Mutating a helical minibinder against a DUF309 protein

The surface covered by the binder lay in the N-terminal part of a DUF309 domain-containing protein from Desulfovibrio subterraneus. It comprised a loop and neighbouring helices, on which leucine, alanine and phenylalanine side chains were interspersed with glutamates. The binder was a 77-residue minibinder that met this surface with two helices.

Target sequence: MTAAGRTAKHAHLSAPLSEAERHLLTDEGIRLWNQGAWFACHEAFEALWMAETEQHRDVYKALIQMAAAMHHAERGNNTGAARLFNRACHLLQMRTTSADAAIGIDLVPALHWLQSVVHIVNEANTTTSPPPFRLKRL

Starting binder sequence: MSREEVYEALRKLKKKIFRERVKAFFEFVGGQVGDLKVQGASEEEIREFLEEALKDLIEIIEDYIKLREALRERFSQ

The two are predicted to dock like this:
Amino acid sequence: MTAAGRTAKHAHLSAPLSEAERHLLTDEGIRLWNQGAWFACHEAFEALWMAETEQHRDVYKALIQMAAAMHHAERGNNTGAARLFNRACHLLQMRTTSADAAIGIDLVPALHWLQSVVHIVNEANTTTSPPPFRLKRL
Amino acid sequence: MSREEVYEALRKLKKKIFRERVKAFFEFVGGQVGDLKVQGASEEEIREFLEEALKDLIEIIEDYIKLREALRERFSQ
């Protein structure tokens, strides 16, 4: 597959989400993460990412990568999962201090969780699964 | 919000997102075909690009169908 098709998946929405729509989709993303519904969780945060026109796009990208990593880990793709966990951790580390309030998700414990997961997955040949973690509203 | 209001709001939102993804796909593909023609790409090279791009469109459609079914199941109780 060429890079051409992947770019279409990352396009911005031409119409912005209303505050009510953004709130609804954020709650849905959190609920789906907490239920382990990785595919649907990924799609919810991707929609928020597509709608975001400001500096917080990388925070949504981190959340997308977290869900994708869990999906890969469940299917035994530990190399793919590790790459995504490392990238998500970096993106949350680089977030601005206003990000958590702007998106409405408590990301401090999410970052701490990612740091522990990255330690586990970067150790070669481990079969240890990521510990459970629940997202919550700020 | 009532359960019915949540269902309708999510249904409309997922449909809106799907429409935007399809729109973005065709805008991107059209731009890429135009660029390939300017670069002197053969008809076969353009066809190969379109065949690969079609896989992404199919994925967009399949993802929407899966999300629609999951939503329906959540709210069918």

All structures and outcomes described here were computed from models of the interface, and none was measured. In each round, mutations were made in the best binder so far, termed the parent, and a variant replaced it only if predicted to bind better.

In the first round, R21H with D63P yielded a binder predicted to grip the target far less firmly than the parent. The binder's Arg21 had formed salt bridges with target Glu43 and Glu46 and lain against Met50, while its Asp63 had touched target Phe39. The variant could not be placed reliably. Histidine is short and mostly uncharged, and proline disrupts helices, so either could have been responsible.

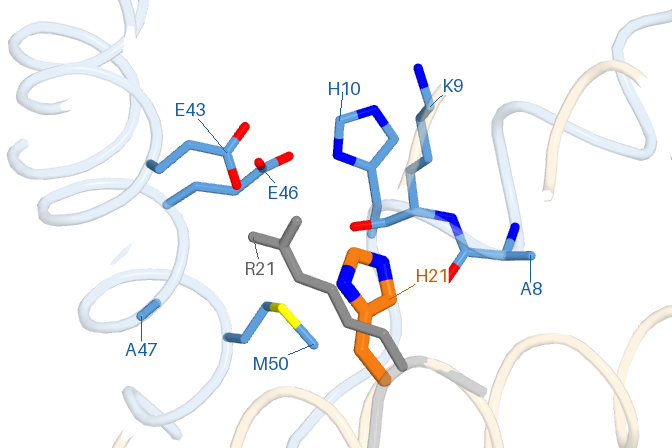
R21H overlaid on the parent's pose near target Glu43, Glu46 and Met50, with the old side chain gray, the new one orange and target residues blue. These views use one predicted model apiece and draw its polar contacts as dashes; the text counts only contacts that most of the models share.

Predicted binding strength for the L13V variant was far lower than for the parent. Leu13, in the binder's first helix, had rested against target Glu21 and Leu25, and with valine no dependable binding mode emerged. Valine is shorter and less suited to a helix, so the site probably needed leucine's reach or its helical preference.

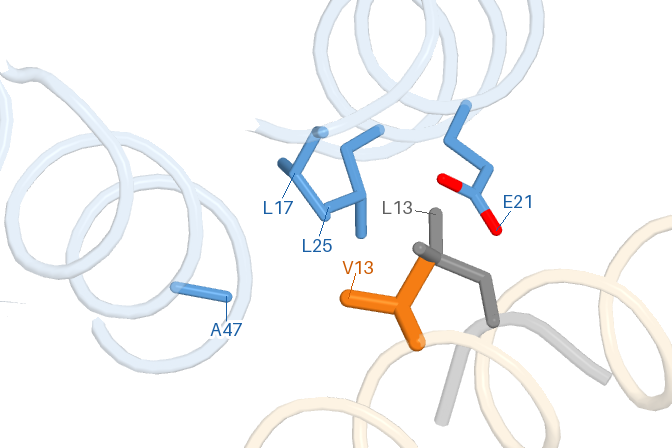
L13V beside target Leu17, Glu21, Leu25 and Ala47.

The variant carrying L10F and K16P was expected to be a much weaker binder than the parent. In the binder, Leu10 had contacted target Leu24 and Glu28, and Lys16 had paired with target Glu21 and hydrogen-bonded to the backbone of target Pro16. The new complex was poorly defined. Proline would remove both lysine interactions and strain the helix, which left the tolerance for phenylalanine unknown.

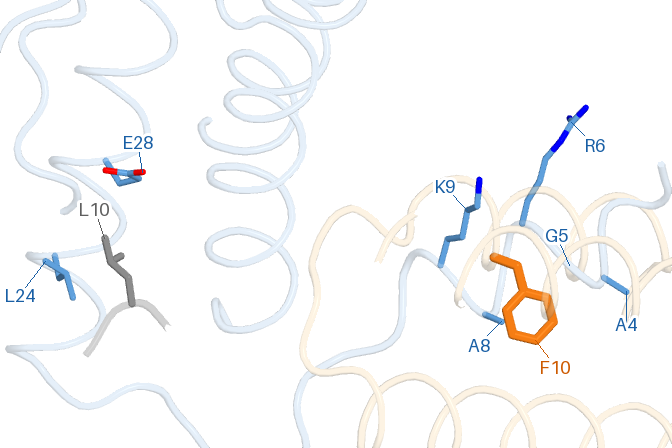
L10F superimposed on the parent's pose near target Leu24 and Glu28.

Modelled in complex with the target, the R21K and V38A variant was seemingly a stronger binder, and it became the parent. Lys21 kept the salt bridges to target Glu43 and Glu46 and the contact with Met50, consistent with a long cationic side chain suiting this acidic patch. Binder position 38 made no steady target contact before or after, and the binder's Asp56 lost its packing against target Gly5. The contacts did not account for the gain.

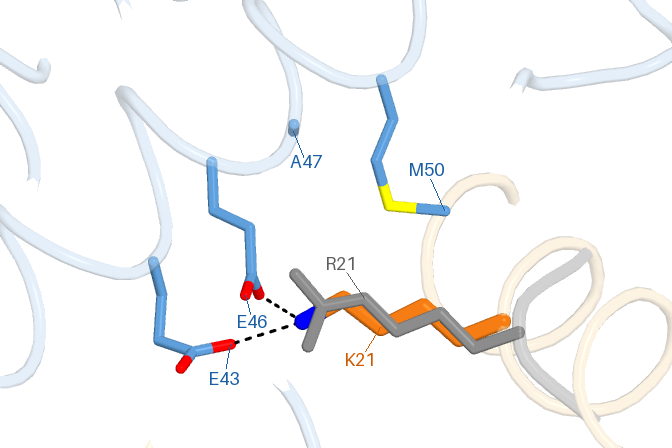
R21K with target Glu43, Glu46, Ala47 and Met50.

Computed binding after V6L was better than that of the parent, and the mutation was carried forward. Val6, early in the first helix, had made no persistent contact, whereas leucine just grazed target Leu24. The longer side chain may have extended the hydrophobic edge of the interface or favored the helix, although so light a contact was thin evidence.

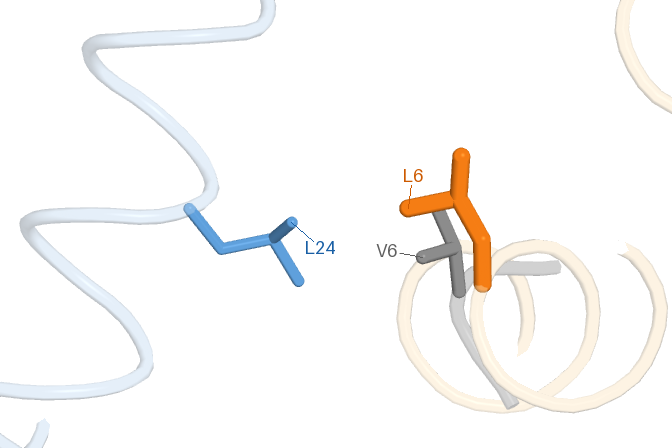
V6L next to target Leu24.

E20P yielded a binder modelled as holding the target far less firmly than the parent. The binder's Glu20 had lain along the target loop, touching Leu13 and Ala15 and hydrogen-bonding to Ser14 and the loop backbone. No credible pose was obtained with proline, which probably distorted the first helix where it met the loop.

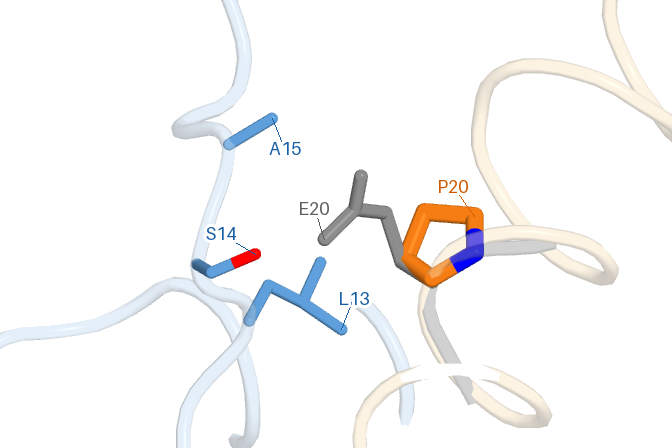
E20P placed on the parent's pose beside target Leu13, Ser14 and Ala15.

For K16I with D56H, predicted binding strength fell far below the parent's. Isoleucine could supply neither the salt bridge from binder Lys16 to target Glu21 nor its hydrogen bond to target Pro16. Asp56, in the second helix, had only brushed target Ala4. Loss of the lysine thus seemed the likelier cause, but the variant's placement was uncertain and the mutations were not separated.

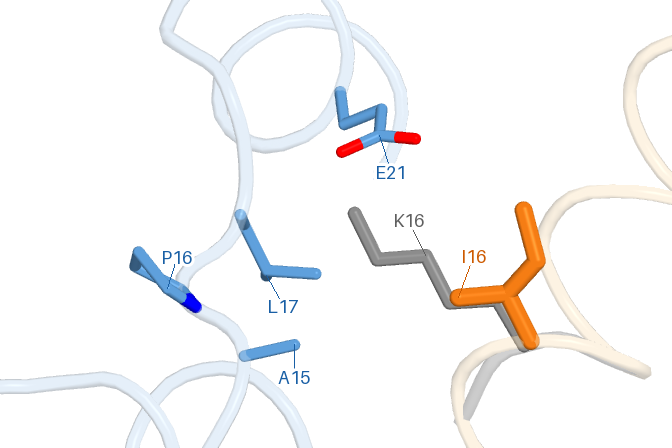
K16I overlaid on the parent's pose near target Pro16, Leu17 and Glu21.

The K16R and L67N variant was computed to be a weaker binder than the parent. Arg16 retained the charge but lost the salt bridge to target Glu21, contacting target Ala15 and its backbone instead. In the second helix, Leu67 had covered target Phe39, Ala40 and Glu43, whereas the smaller, polar asparagine reached only Glu43. The binder's Leu6 gained packing on target Leu24, but its Leu13 lost that contact and its Glu20 let go of Ala15. Either mutation could have contributed.

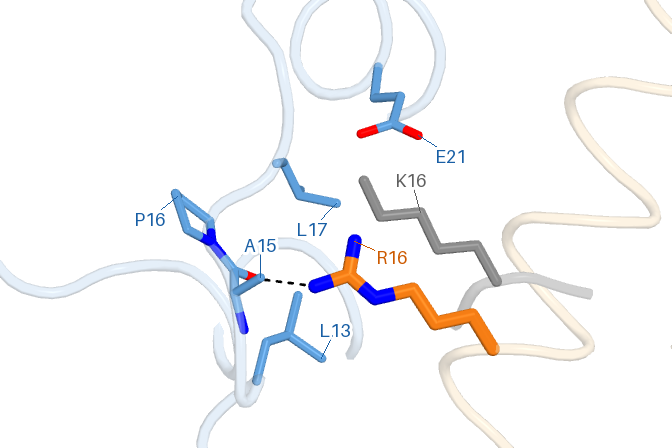
K16R among target Ala15, Pro16, Leu17 and Glu21.

The modelled complex of the E20L and L54K variant suggested stronger binding, and both mutations were retained. The binder's Leu20 still rested on target Leu13 but gave up the glutamate's hydrogen bonds, while position 54 remained out of steady contact. Elsewhere, binder Phe25 and Phe28 gained packing on target Ala8, Phe28 also reached Ala11, and Lys16 lost its bond to target Pro16. The glutamate's hydrogen bonds were apparently dispensable, and nonpolar packing may have compensated, though neither mutation was tested alone.

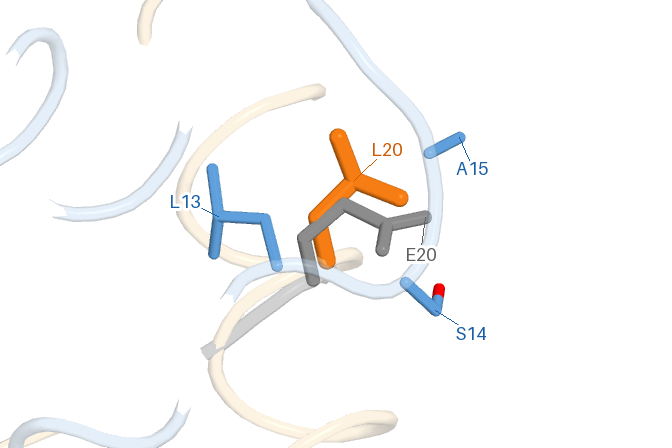
E20L against target Leu13, Ser14 and Ala15.

After L20E and L67G, predicted binding was far worse than the parent's. The restored Glu20 again hydrogen-bonded to target Ser14, but Gly67 lost the leucine's hold on target Phe39, Ala40 and Glu43. Binder contacts from Phe28 to target Ala8 and Ala11, and from Asp56 to target Lys9, also disappeared. Since earlier parents had accommodated Glu20, glycine was the stronger suspect, as it both removes a hydrophobic side chain and loosens a helix.

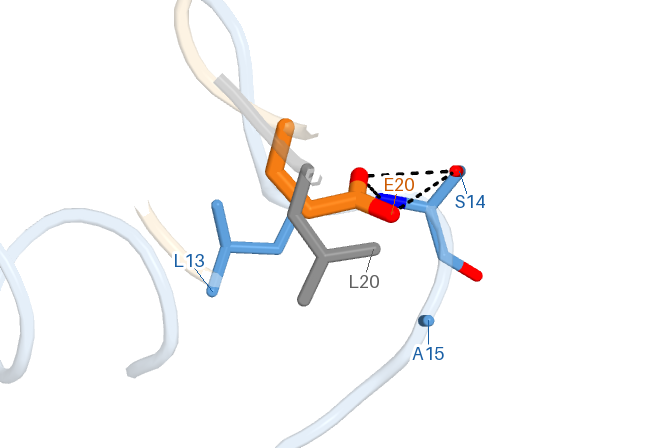
L20E alongside target Leu13, Ser14 and Ala15.

K23Y with K66S yielded a binder expected to grip far less firmly than the parent. The binder's Lys23 had leaned on target Ser14 and its Lys66 on target Phe39, and the variant adopted no trustworthy pose. Tyrosine might have crowded the loop, or serine might have been too short to replace lysine's aliphatic stem against the aromatic ring.

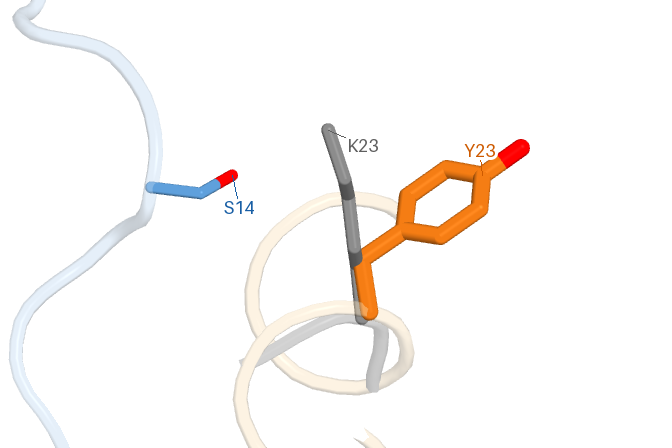
K23Y superimposed on the parent's pose beside target Ser14.

Binding strength for the K14Q and F26L variant was predicted to exceed the parent's, and it became the new parent. The binder's Lys14 had scarcely reached target Glu28, and neither new residue made a steady contact. However, binder Leu20 gained a backbone hydrogen bond to target Ser14 and packing on Ala15, and binder Ala24 settled against Ser14. Contacts with target Ala8, Lys9 and Ala11 were lost. The benefit was presumably indirect, perhaps a closer seating of the first helix on the loop.

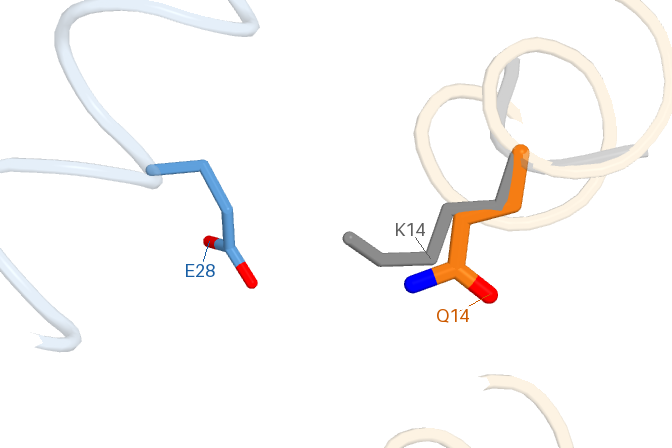
K14Q near target Glu28.

The F49L variant was no different from the parent in predicted binding and was not kept. Phe49, in the binder's second helix, had touched target Ala4 in the starting design, but by this stage neither it nor the leucine engaged the target steadily. The aromatic ring appeared to add little to the interface.

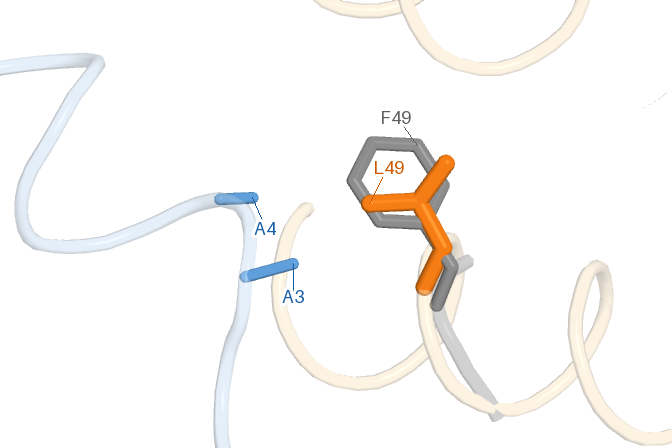
F49L near target Ala3 and Ala4.

When modelled with the target, the F25Q and R74K variant appeared to be a much weaker binder. The binder's Arg74 had formed a salt bridge with target Glu28 and packed against Arg31 despite their like charges, while its Phe25 had no lasting target contact in the parent. The variant's position could not be established. Lysine may have been a poor substitute for arginine's flat guanidinium group, or glutamine may have disturbed the binder's own packing.

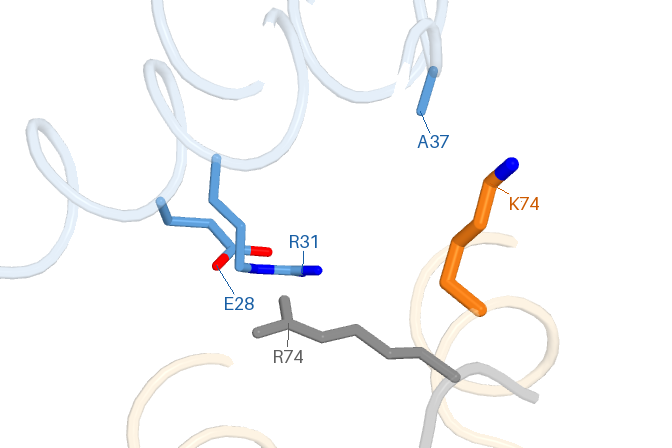
R74K with target Glu28, Arg31 and Ala37.

Computed binding after K21H and R74M was far worse than that of the parent. The mutations removed the binder's charged partners for target Glu43 and Glu46 at one site and Glu28 at the other, and no reliable complex was found. This fitted a need for positive charge opposite these glutamates, although neither position was isolated.

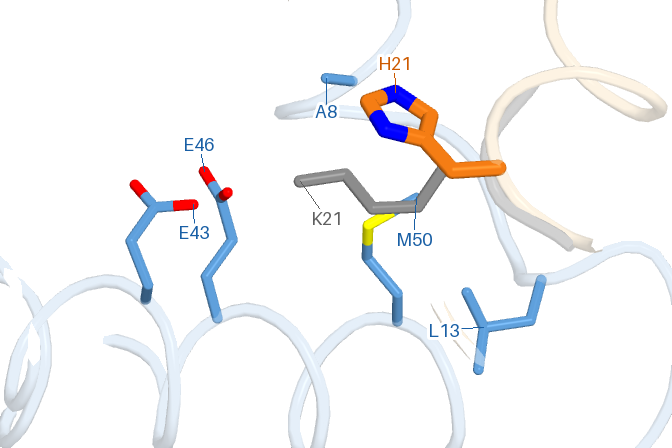
K21H laid onto the parent's pose near target Glu43, Glu46 and Met50.

L13M with E52Y gave a binder predicted to hold the target much less firmly than the parent. The binder's Met13 touched target Glu21, Leu24 and Leu25, as leucine had, and position 52 made no steady contact in either form. Binder Leu20 and Ala24, however, lost their interactions with target Ser14. A small shift of the helix was possible, but the contacts explained little of so large a loss.

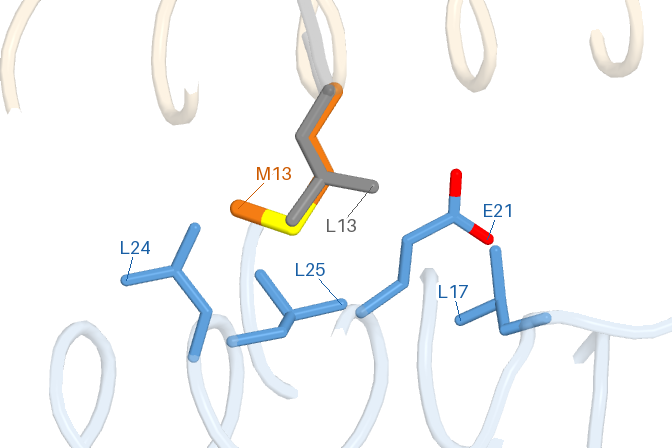
L13M among target Leu17, Glu21, Leu24 and Leu25.

Expected binding strength for the I17F and A24D variant was far lower than for the parent. The binder's Ile17 had sat against target Leu25 and Ala47, whereas phenylalanine left Leu25 and contacted target Leu13, Ala47 and Met50. Asp24 lost alanine's packing on target Ser14 and only skimmed His12 and Leu13, and binder Leu20 and Lys23 also released Ser14. Added bulk at either position may have pushed the helix off the loop.

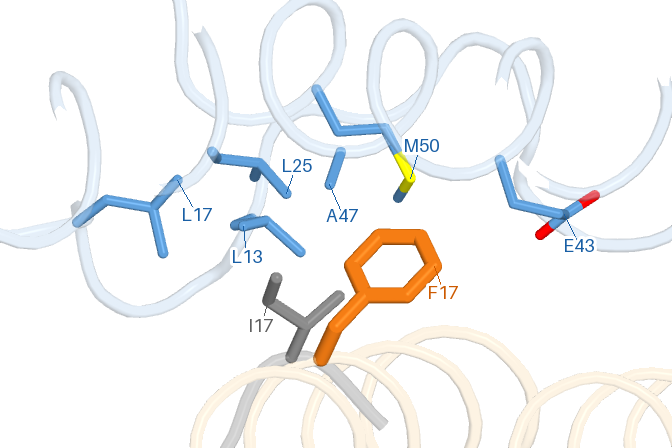
I17F surrounded by target Leu13, Leu25, Ala47 and Met50.

The best design overall was that of the twelfth round, carrying V6L, K14Q, E20L, R21K, F26L, V38A and L54K. It was predicted to bind far better than the starting design, with a confidently modelled interface.

Final binder sequence: MSREELYEALRKLQKKIFRLKVKAFLEFVGGQVGDLKAQGASEEEIREFLEEAKKDLIEIIEDYIKLREALRERFSQ

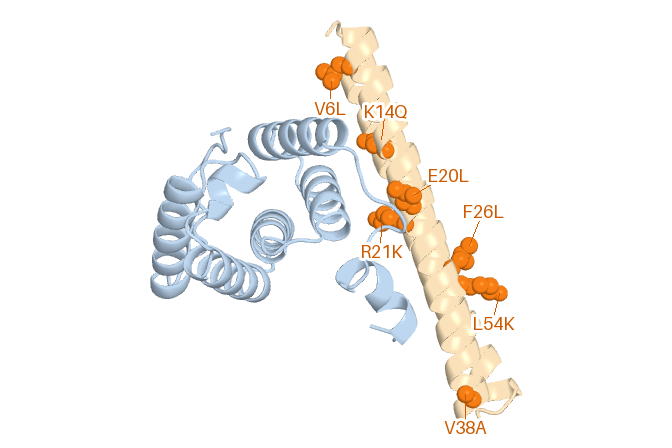
The whole final complex, with the target pale blue, the binder pale orange and side chains differing from the start as orange spheres.

Taken together, the predictions favored a binder with medium-sized aliphatic side chains, Leu10, Leu13 and Ile17, over the target's Leu24, Leu25 and Ala47, and with Leu6 at the margin. Binder Leu20, Lys23 and a small Ala24 followed the target loop around Ser14, while Lys66 and Leu67 covered target Phe39. Positive charges faced the target's glutamates, with Lys16 opposite Glu21, lysine or arginine at position 21 opposite Glu43 and Glu46, and Arg74 opposite Glu28.

The models disfavored proline in the contacting helices, loss of these charges, small or polar residues at position 67, and added bulk at positions 17 or 24. Even conservative replacements at positions 13, 16 and 74 appeared in variants predicted to bind more weakly. Most of these preferences rested on paired mutations, and only the penalties for L13V and E20P were established singly.